The target is an Ig-like domain-containing protein from the fungal group leotiomyceta, and the sequence shown may be just one domain of it.

Target: MYLLSLYLTSLLAIPAFAAPALEKRQISCLRVGATATATWTNAAGQTCRWAGIVGSNFGTNSANGGDYSCNGRCGAGCSGAALGNVYTQDCFSHDVCSWFNNASGGASDPNCGAAFNAAVDDTISGAVRGCGQTNPSNAAVRPSTSPACS

Its binding site combines a largely hydrophobic helical surface, running from Phe116 to Val128, with loops that include Leu22, Cys74 to Ala76, Ala81 to Leu83 and Gly105 to Ala107. A 91-residue minibinder meets this site mainly through helices 1 and 5.

Starting binder: SSEEEELEEEIMKLLRQIVSFILENPDAFFGESSEEDEGKRKKAKRMYRKLIRVLRKSGKYNPEIIDKLRDAVDNDFDVNEIFELIVELLR

Computed backbone of the complex, before any changes:
Amino acid sequence: MYLLSLYLTSLLAIPAFAAPALEKRQISCLRVGATATATWTNAAGQTCRWAGIVGSNFGTNSANGGDYSCNGRCGAGCSGAALGNVYTQDCFSHDVCSWFNNASGGASDPNCGAAFNAAVDDTISGAVRGCGQTNPSNAAVRPSTSPACS
Amino acid sequence: SSEEEELEEEIMKLLRQIVSFILENPDAFFGESSEEDEGKRKKAKRMYRKLIRVLRKSGKYNPEIIDKLRDAVDNDFDVNEIFELIVELLR
């Protein structure tokens, strides 16, 4: 990817990104209790960001009834087991995106669908790489801040 | 080989499809089951059985773990147990 600085000679050397989940280099294990920043591109094409705590529990979003607690866990809810209890940056971004956008549509969601696809890949790769953790036991607390989109 | 690469691509494609399906239907796999959810569980079993066939055809994966995976799919069908077996296969 870069851009303009190397457009003369390096344009043709772009790395292939049709990579399977196990070849994804962007996987980033997150630790419950750490701070992370969720990032997504909304339906309007804006980049949105929200910073908060991995493992935070926003509770259900009243509009869609989905359970997006344990932000950063790849999978629904916070209680019980969920496919290795994998915690990654992409799953954090998906969970936070889904809550703020009332999303329950998976890959087809116009705000969070790309984040969902990344979270699916992370579930597999993160489990293999050891990004699994014990889920926190925390009560639902709605976020006090909103994402910044621009 | 080209055939070996095609099988690995098919394995990963099936895994993504299965994980995506499970994550899009959390009540069917992690919540309280209902009769409406039985169809989704049956669909997931079919997808896992296809994955098992391709895993065996590839010849790269531990056959003892594949046998355990088949037993888990055909008997108690616990998606978390099944996922742990898949992770063990891929290590």
């Amino acid at each position: 990817m870069y851009l303009l600085s190397l457009y003369l000679t390096s344009l043709l050397a772009i790395p292939a990104f049709a990579a399977p989940a196990l070849e994804k280099r962007q996987i980033s294990c997150l630790r419950v209790g750490a701070t992370a920043t969720a990032t997504w591109t909304n339906a309007a094409g804006q980049t949105c960001r929200w910073a908060g705590i991995v493992g935070s529990n926003f509770g259900t979003n009243s509009a869609n009834g989905g359970d997006y607690s344990c932000n950063g866990r790849c999978g629904a809810g916070c209680s019980g087991a969920a496919l290795g209890n994998v915690y990654t940056q992409d799953c954090f971004s998906h969970d936070v995106c889904s809550w703020f956008n009332n999303a329950s549509g998976g890959a087809s969601d116009p705000n969070c669908g790309a984040a969902f696809n990344a979270a699916v890949d992370d579930t597999i790769s993160g489990a293999v790489r050891g990004c699994g953790q014990t889920n926190p036991s925390n009560a639902a607390v709605r976020p006090s801040t909103s994402p910044a989109c621009s | 080989s080209s055939e070996e690469e095609e099988l690995e691509e098919e394995i990963m494609k099936l895994l993504r499809q299965i994980v995506s399906f499970i994550l899009e239907n959390p009540d069917a796999f992690f919540g309280e089951s209902s009769e409406e959810d039985e169809g989704k569980r049956k669909k997931a079993k079919r997808m896992y059985r296809k994955l098992i066939r391709v895993l065996r055809k590839s010849g790269k994966y531990n056959p003892e773990i594949i046998d355990k995976l088949r037993d888990a799919v055909d008997n108690d069908f616990d998606v978390n147990e099944i996922f742990e077996l898949i992770v063990e296969l891929l290590r």

All structures and effects here are computed predictions, unverified by experiment. Each mutant is built from and compared with the template, the best design so far. Residues belong to the binder unless marked as the target's.

## Positions 16 and 24

Arg16 to Leu with Glu24 to Asp gives a large predicted loss. In the template, these helix 1 residues make polar contacts: Arg16 forms a salt bridge with target Asp121, and Glu24 hydrogen-bonds to the backbone of target Ala107. Leucine cannot pair with a charge and aspartate has less reach, but the mutant's placement is too uncertain to show which matters.

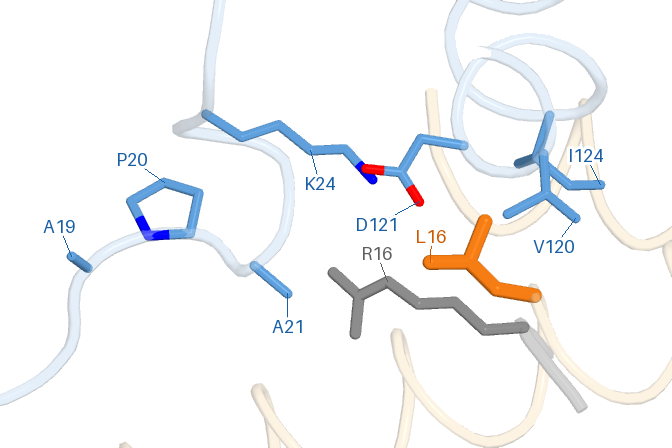
Arg16 to Leu near target Val120, Asp121 and Ile124, with the old side chain gray, the new one orange and the target blue. Throughout, dashed lines are the polar contacts of just the one model drawn; a bond that most other predictions lack is treated as absent in the text.

## Positions 16 and 83

Arg16 to Glu with Phe83 to Leu is expected to be a far weaker binder, again with no reliable model of the complex. Glutamate would bring a like charge toward target Asp121. On helix 5, leucine would offer less surface than the ring lying against target Leu83, Gly84, Thr123 and Ala127.

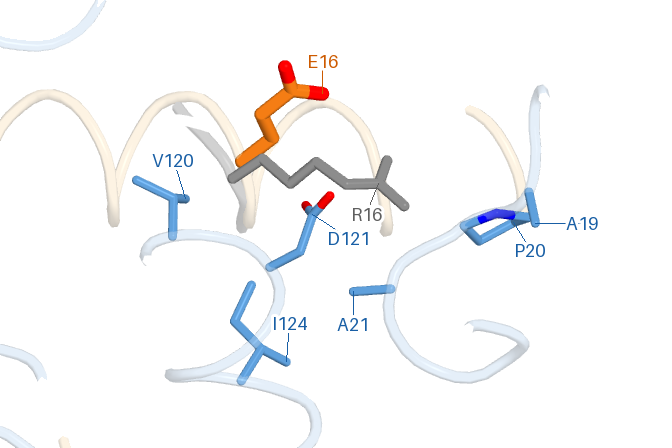
Arg16 to Glu, laid onto the template's pose, near target Val120, Asp121 and Ile124.

## Positions 23 and 30

Leu23 to Tyr with Phe30 to Ile leaves predicted affinity about level. Tyrosine keeps leucine's contacts with target Leu83 and Phe116 and adds hydrogen bonds to target Thr123 and the Cys74 backbone. However, position 30 in helix 2 trades target Ala82 and Leu83 for Gly80, and Glu24 loses its backbone bond. Gains and losses may cancel, and the template stays.

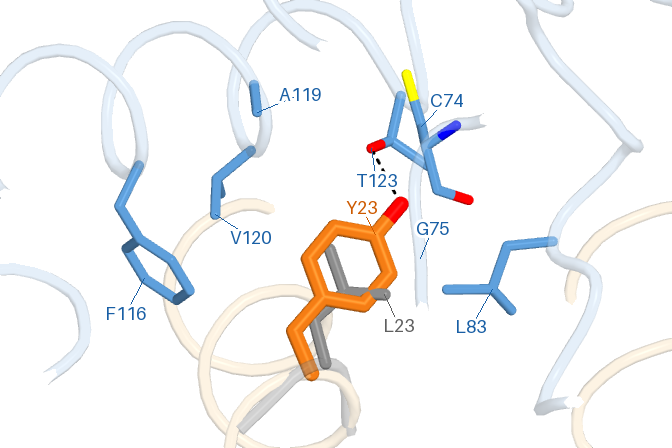
Leu23 to Tyr among target Cys74, Leu83, Phe116 and Thr123.

## Positions 80 and 91

Asn80 to Asp with Arg91 to Lys is predicted to strengthen binding. Asn80, on helix 5, hydrogen-bonds to the backbone of target Ala81 and Leu83; aspartate bonds to Ala82 and Leu83 instead. A carboxylate plausibly suits this loop because it accepts bonds from backbone NH groups. The terminal Lys91 also rests on target Val128, where arginine had no lasting contact. Either could help, and both enter the new template.

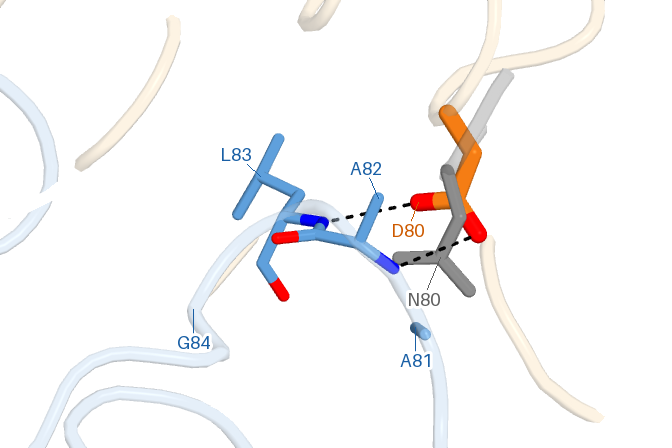
Asn80 to Asp beside target Ala81, Ala82 and Leu83.

## Positions 20 and 24

With Ser20 to Arg and Glu24 to Asp, predicted affinity falls sharply. Arginine extends position 20's contact from target Val120 to Phe116 and hydrogen-bonds to Asn117. Aspartate still touches target Phe116 but loses Gly106 and the Ala107 backbone bond. Its shorter reach may be costly, though the bulky arginine could also contribute.

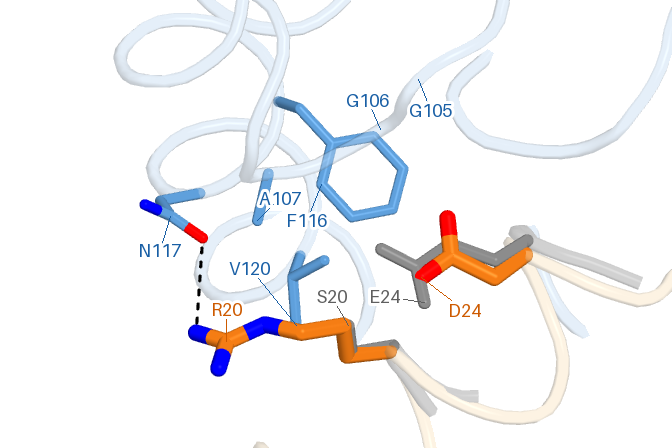
Ser20 to Arg and Glu24 to Asp near target Gly106, Ala107, Phe116, Asn117 and Val120.

## Positions 87 and 90

Val87 to Thr with Leu90 to Ala is expected to be a weaker binder. The original helix 5 pair covers target Ala127 and Val128. Polar threonine only grazes Ala127, while the small alanine contacts target Leu22 instead of Val128. Lys91 leaves that valine too, so lost hydrophobic burial is a likely cause.

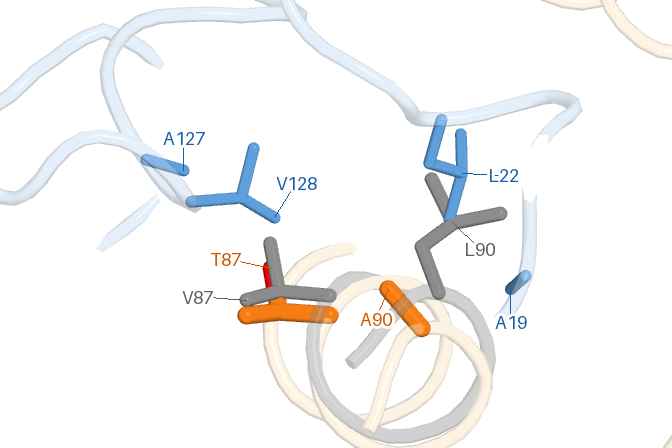
Val87 to Thr and Leu90 to Ala near target Leu22, Ala127 and Val128, with the old binder laid onto the new pose.

## Positions 16 and 20

Arg16 to Ile with Ser20 to Ala brings a predicted loss. Alanine keeps serine's contact with target Val120 and adds Phe116. Isoleucine gives up the salt bridge and merely brushes target Val120, Asp121 and Ile124. The missing charge pair is the likelier cause, consistent with the earlier replacements of Arg16.

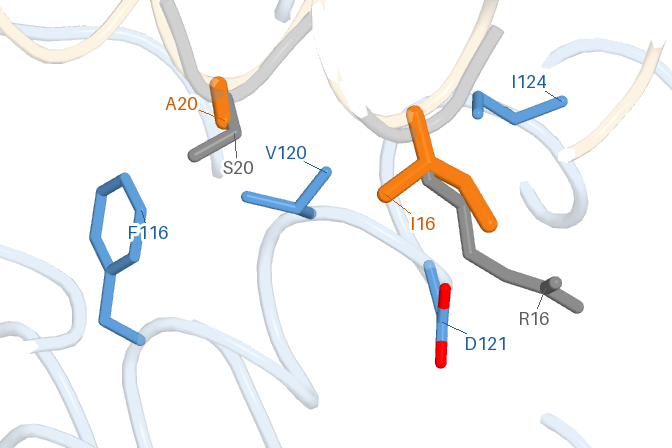
Arg16 to Ile and Ser20 to Ala facing target Phe116, Val120, Asp121 and Ile124.

## Positions 16 and 44

Arg16 to Lys with Ala44 to Val makes little predicted difference, so the template is unchanged. Lysine preserves the salt bridge to target Asp121, though not arginine's packing against Val120. Position 44, in helix 3, has no stable target contact either way. Positive charge therefore seems to be what counts at position 16.

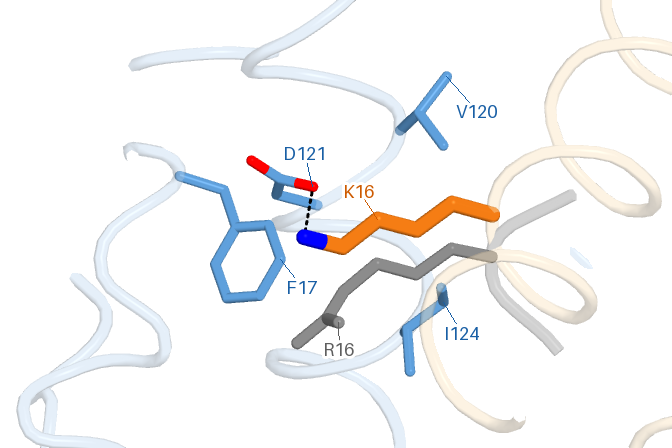
Arg16 to Lys near target Val120, Asp121 and Ile124.

## Positions 24 and 87

Glu24 to Lys with Val87 to Ile is predicted to weaken binding greatly. Lysine only skims target Gly105, abandoning glutamate's contacts with Gly106, Ala107 and Phe116. Isoleucine retains target Ala127 and Val128, although Lys91 slips off the latter. The charge reversal looks more disruptive, but it is not tested alone.

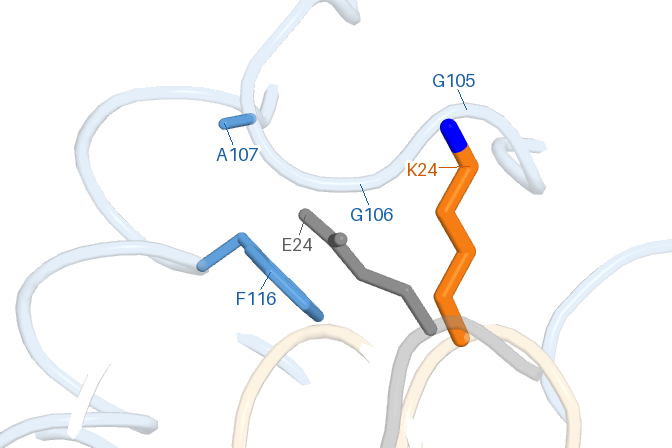
Glu24 to Lys beside target Gly105, Gly106, Ala107 and Phe116.

## Positions 20 and 55

Ser20 to Ala with Leu55 to Phe yields a predicted gain, and this mutant becomes the template. Alanine again touches target Phe116 as well as Val120, this time with Arg16 intact. Its methyl group suits these nonpolar neighbors, and alanine favors helices. Position 55, in helix 3, makes no persistent target contact, though an indirect effect is possible. Glu24's bond to target Ala107 disappears, so that bond seems dispensable.

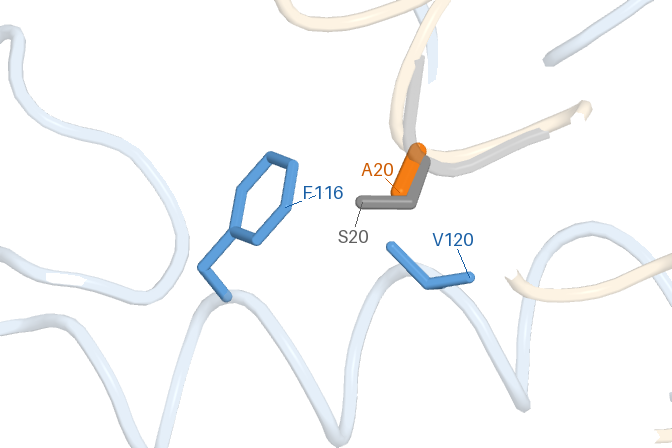
Ser20 to Ala against target Phe116 and Val120.

## Positions 12 and 24

Met12 to His with Glu24 to Asp is expected to bind much more weakly. In this template, Met12 on helix 1 lies against target Leu22 and Ile124; the more polar histidine holds neither. Aspartate reduces the packing on target Gly106 and Phe116 to glancing contact. Both changes appear to loosen the helix's hold.

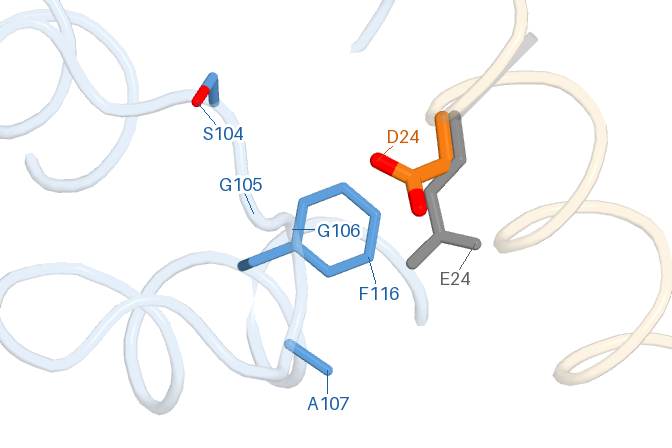
Glu24 to Asp near target Ser104, Gly105, Gly106 and Phe116.

## Positions 80 and 84

Predicted affinity falls for Asp80 to Asn with Glu84 to Lys. Asparagine keeps the backbone bond to target Leu83 but loses the one to Ala82. Lysine, a turn further along helix 5, drops glutamate's contact with that same alanine. This supports an acid at position 80, although both mutations make the surface more positive.

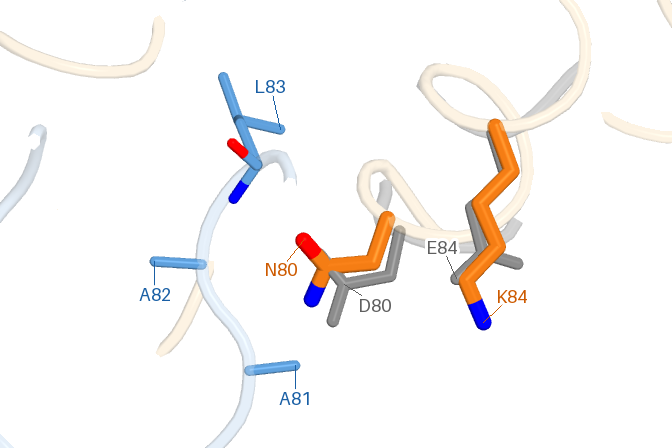
Asp80 to Asn and Glu84 to Lys beside target Ala81, Ala82 and Leu83.

## Positions 12 and 26

A large predicted loss follows Met12 to Asp with Pro26 to Lys. In helix 2, lysine firms up proline's faint contact with target Ala76 and forms a salt bridge with Asp67. Aspartate, like histidine, loses target Leu22 and Ile124. The new bridge may not repay that lost packing, or removing proline may itself be harmful.

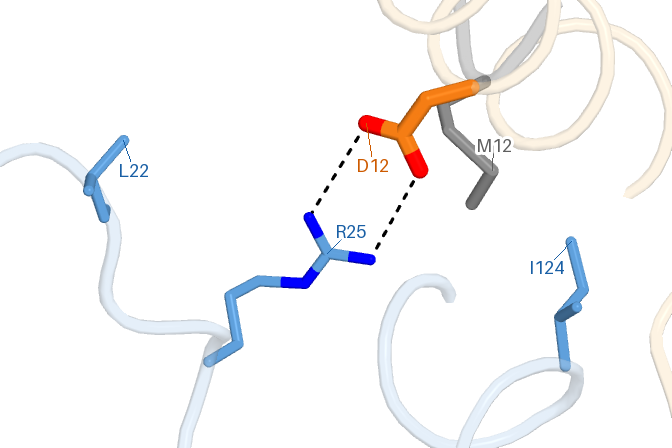
Met12 to Asp near target Leu22, Arg25 and Ile124.

## Positions 24 and 60

Glu24 to Arg with Lys60 to Arg is expected to be a much weaker binder. Position 60 sits in a loop with no steady hold on the target. Arg24 still lies against target Gly106 and Phe116, although Leu23 loses Phe116. These modest contact changes hardly explain the size of the drop; the reversed charge may matter.

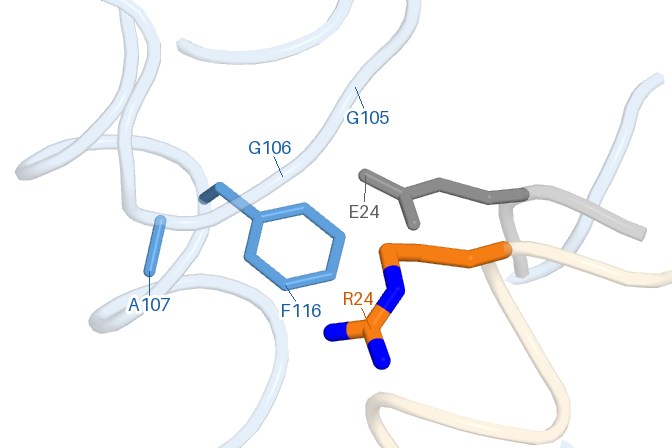
Glu24 to Arg beside target Gly106, Ala107 and Phe116.

## Positions 23 and 80

Leu23 to Tyr with Asp80 to Glu is predicted to weaken binding. Tyrosine again hydrogen-bonds to target Cys74 and Thr123. Glutamate loses both of aspartate's backbone bonds and scarcely reaches target Ala82. Since tyrosine was tolerated in an earlier pairing, the longer acid is the main suspect, implying that length matters alongside charge.

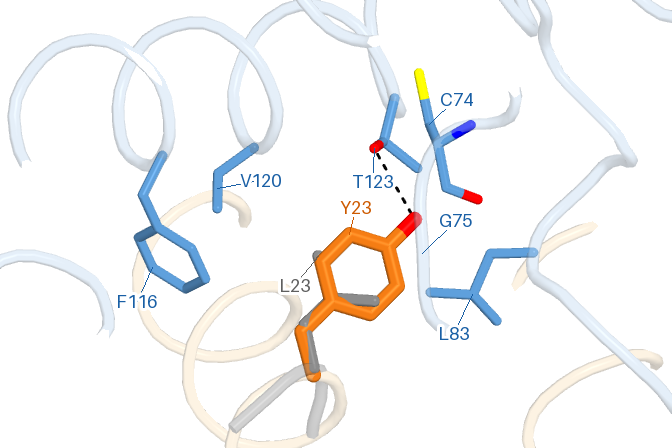
Leu23 to Tyr among target Cys74, Gly75, Leu83, Phe116 and Thr123.

## Positions 79 and 90

For Val79 to Ile with Leu90 to Met, predicted affinity drops steeply. On helix 5, isoleucine makes fuller contact with target Leu83 than valine does, while flexible methionine only brushes Val128. Leucine's branched shape may cover that valine better, though these shifts seem small for such a loss.

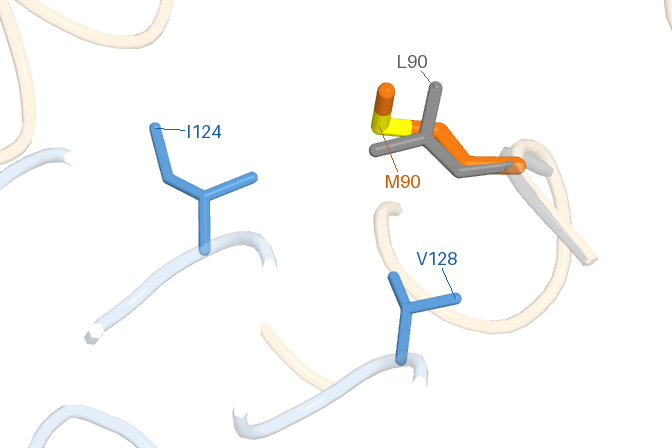
Leu90 to Met near target Ile124 and Val128.

## Positions 26 and 87

Pro26 to Lys with Val87 to Ala produces a large predicted loss. Lysine touches target Ala76, this time without a salt bridge. Alanine is too short to sit firmly on target Ala127 and Val128, and Met12 and Ile22 also lose hydrophobic contacts. Poorer packing is a plausible cause, but proline's removal remains a suspect.

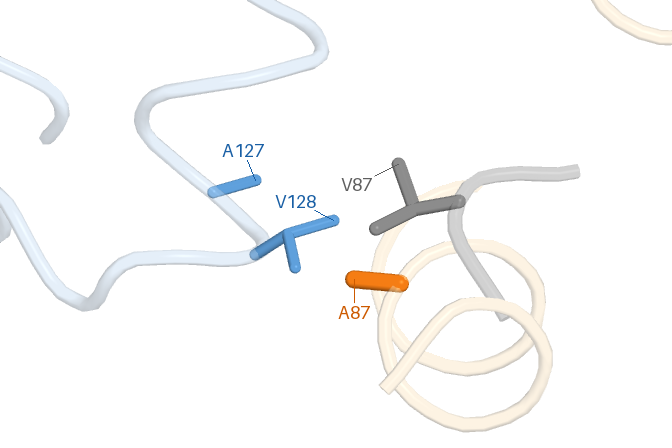
Val87 to Ala opposite target Ala127 and Val128.

## Positions 15 and 83

Leu15 to Tyr with Phe83 to Tyr is predicted to weaken binding severely. Both tyrosines hydrogen-bond to target Thr123. Tyr15, on helix 1, keeps leucine's contact with target Ile124, while Tyr83 shifts from Ala127 toward Ala82 and Ile124. Meanwhile, Met12 and Val19 lose target Ile124, and Val87 loses Val128. The added bulk probably disturbs the surrounding packing.

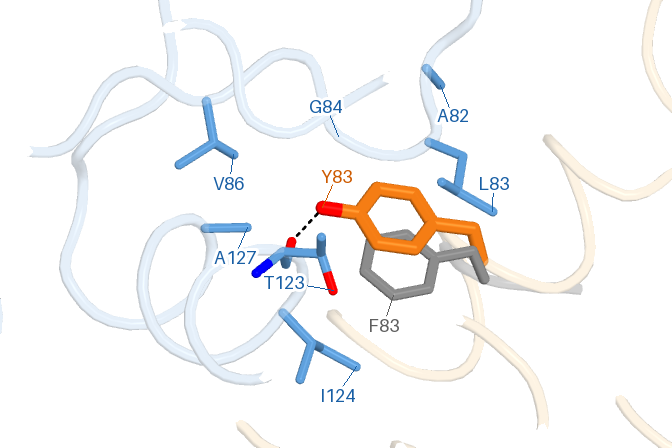
Phe83 to Tyr among target Ala82, Leu83, Thr123, Ile124 and Ala127.

## What the predictions favor

The best design carries Ser20 to Ala, Leu55 to Phe, Asn80 to Asp and Arg91 to Lys. It is expected to bind more strongly than the starting design, and its interface is modelled with confidence.

Final binder: SSEEEELEEEIMKLLRQIVAFILENPDAFFGESSEEDEGKRKKAKRMYRKLIRVFRKSGKYNPEIIDKLRDAVDNDFDVDEIFELIVELLK

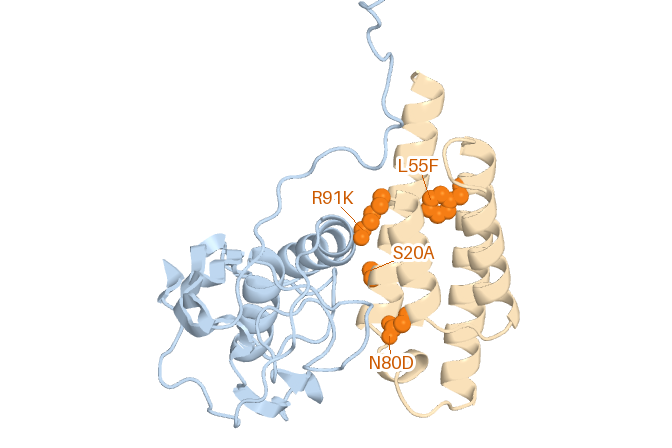
The final complex, with the target pale blue, the binder pale orange and side chains that differ from the start as orange spheres.

The predictions favor a snug hydrophobic face. On helix 1, Met12, Leu15 and Val19 cover target Ile124, a small Ala20 meets Phe116 and Val120, and Ile22 and Leu23 contact Leu83. On helix 5, Phe83 spans target Leu83, Thr123 and Ala127, while Val87, Leu90 and Lys91 gather around Val128.

Around that face, they favor arginine or lysine at 16 for target Asp121, aspartate at 80 for the backbone of target Ala82 and Leu83, and glutamate at 24 beside target Gly106 and Phe116.

Because mutations come in pairs, individual preferences remain inferences. The predictions argue against losing the positive charge at 16, shortening or reversing the acid at 24, placing polar residues at 12, shrinking 87 or 90, and crowding 15 and 83 with tyrosines. An extra hydrogen bond or salt bridge is unlikely to help if it comes with poorer packing.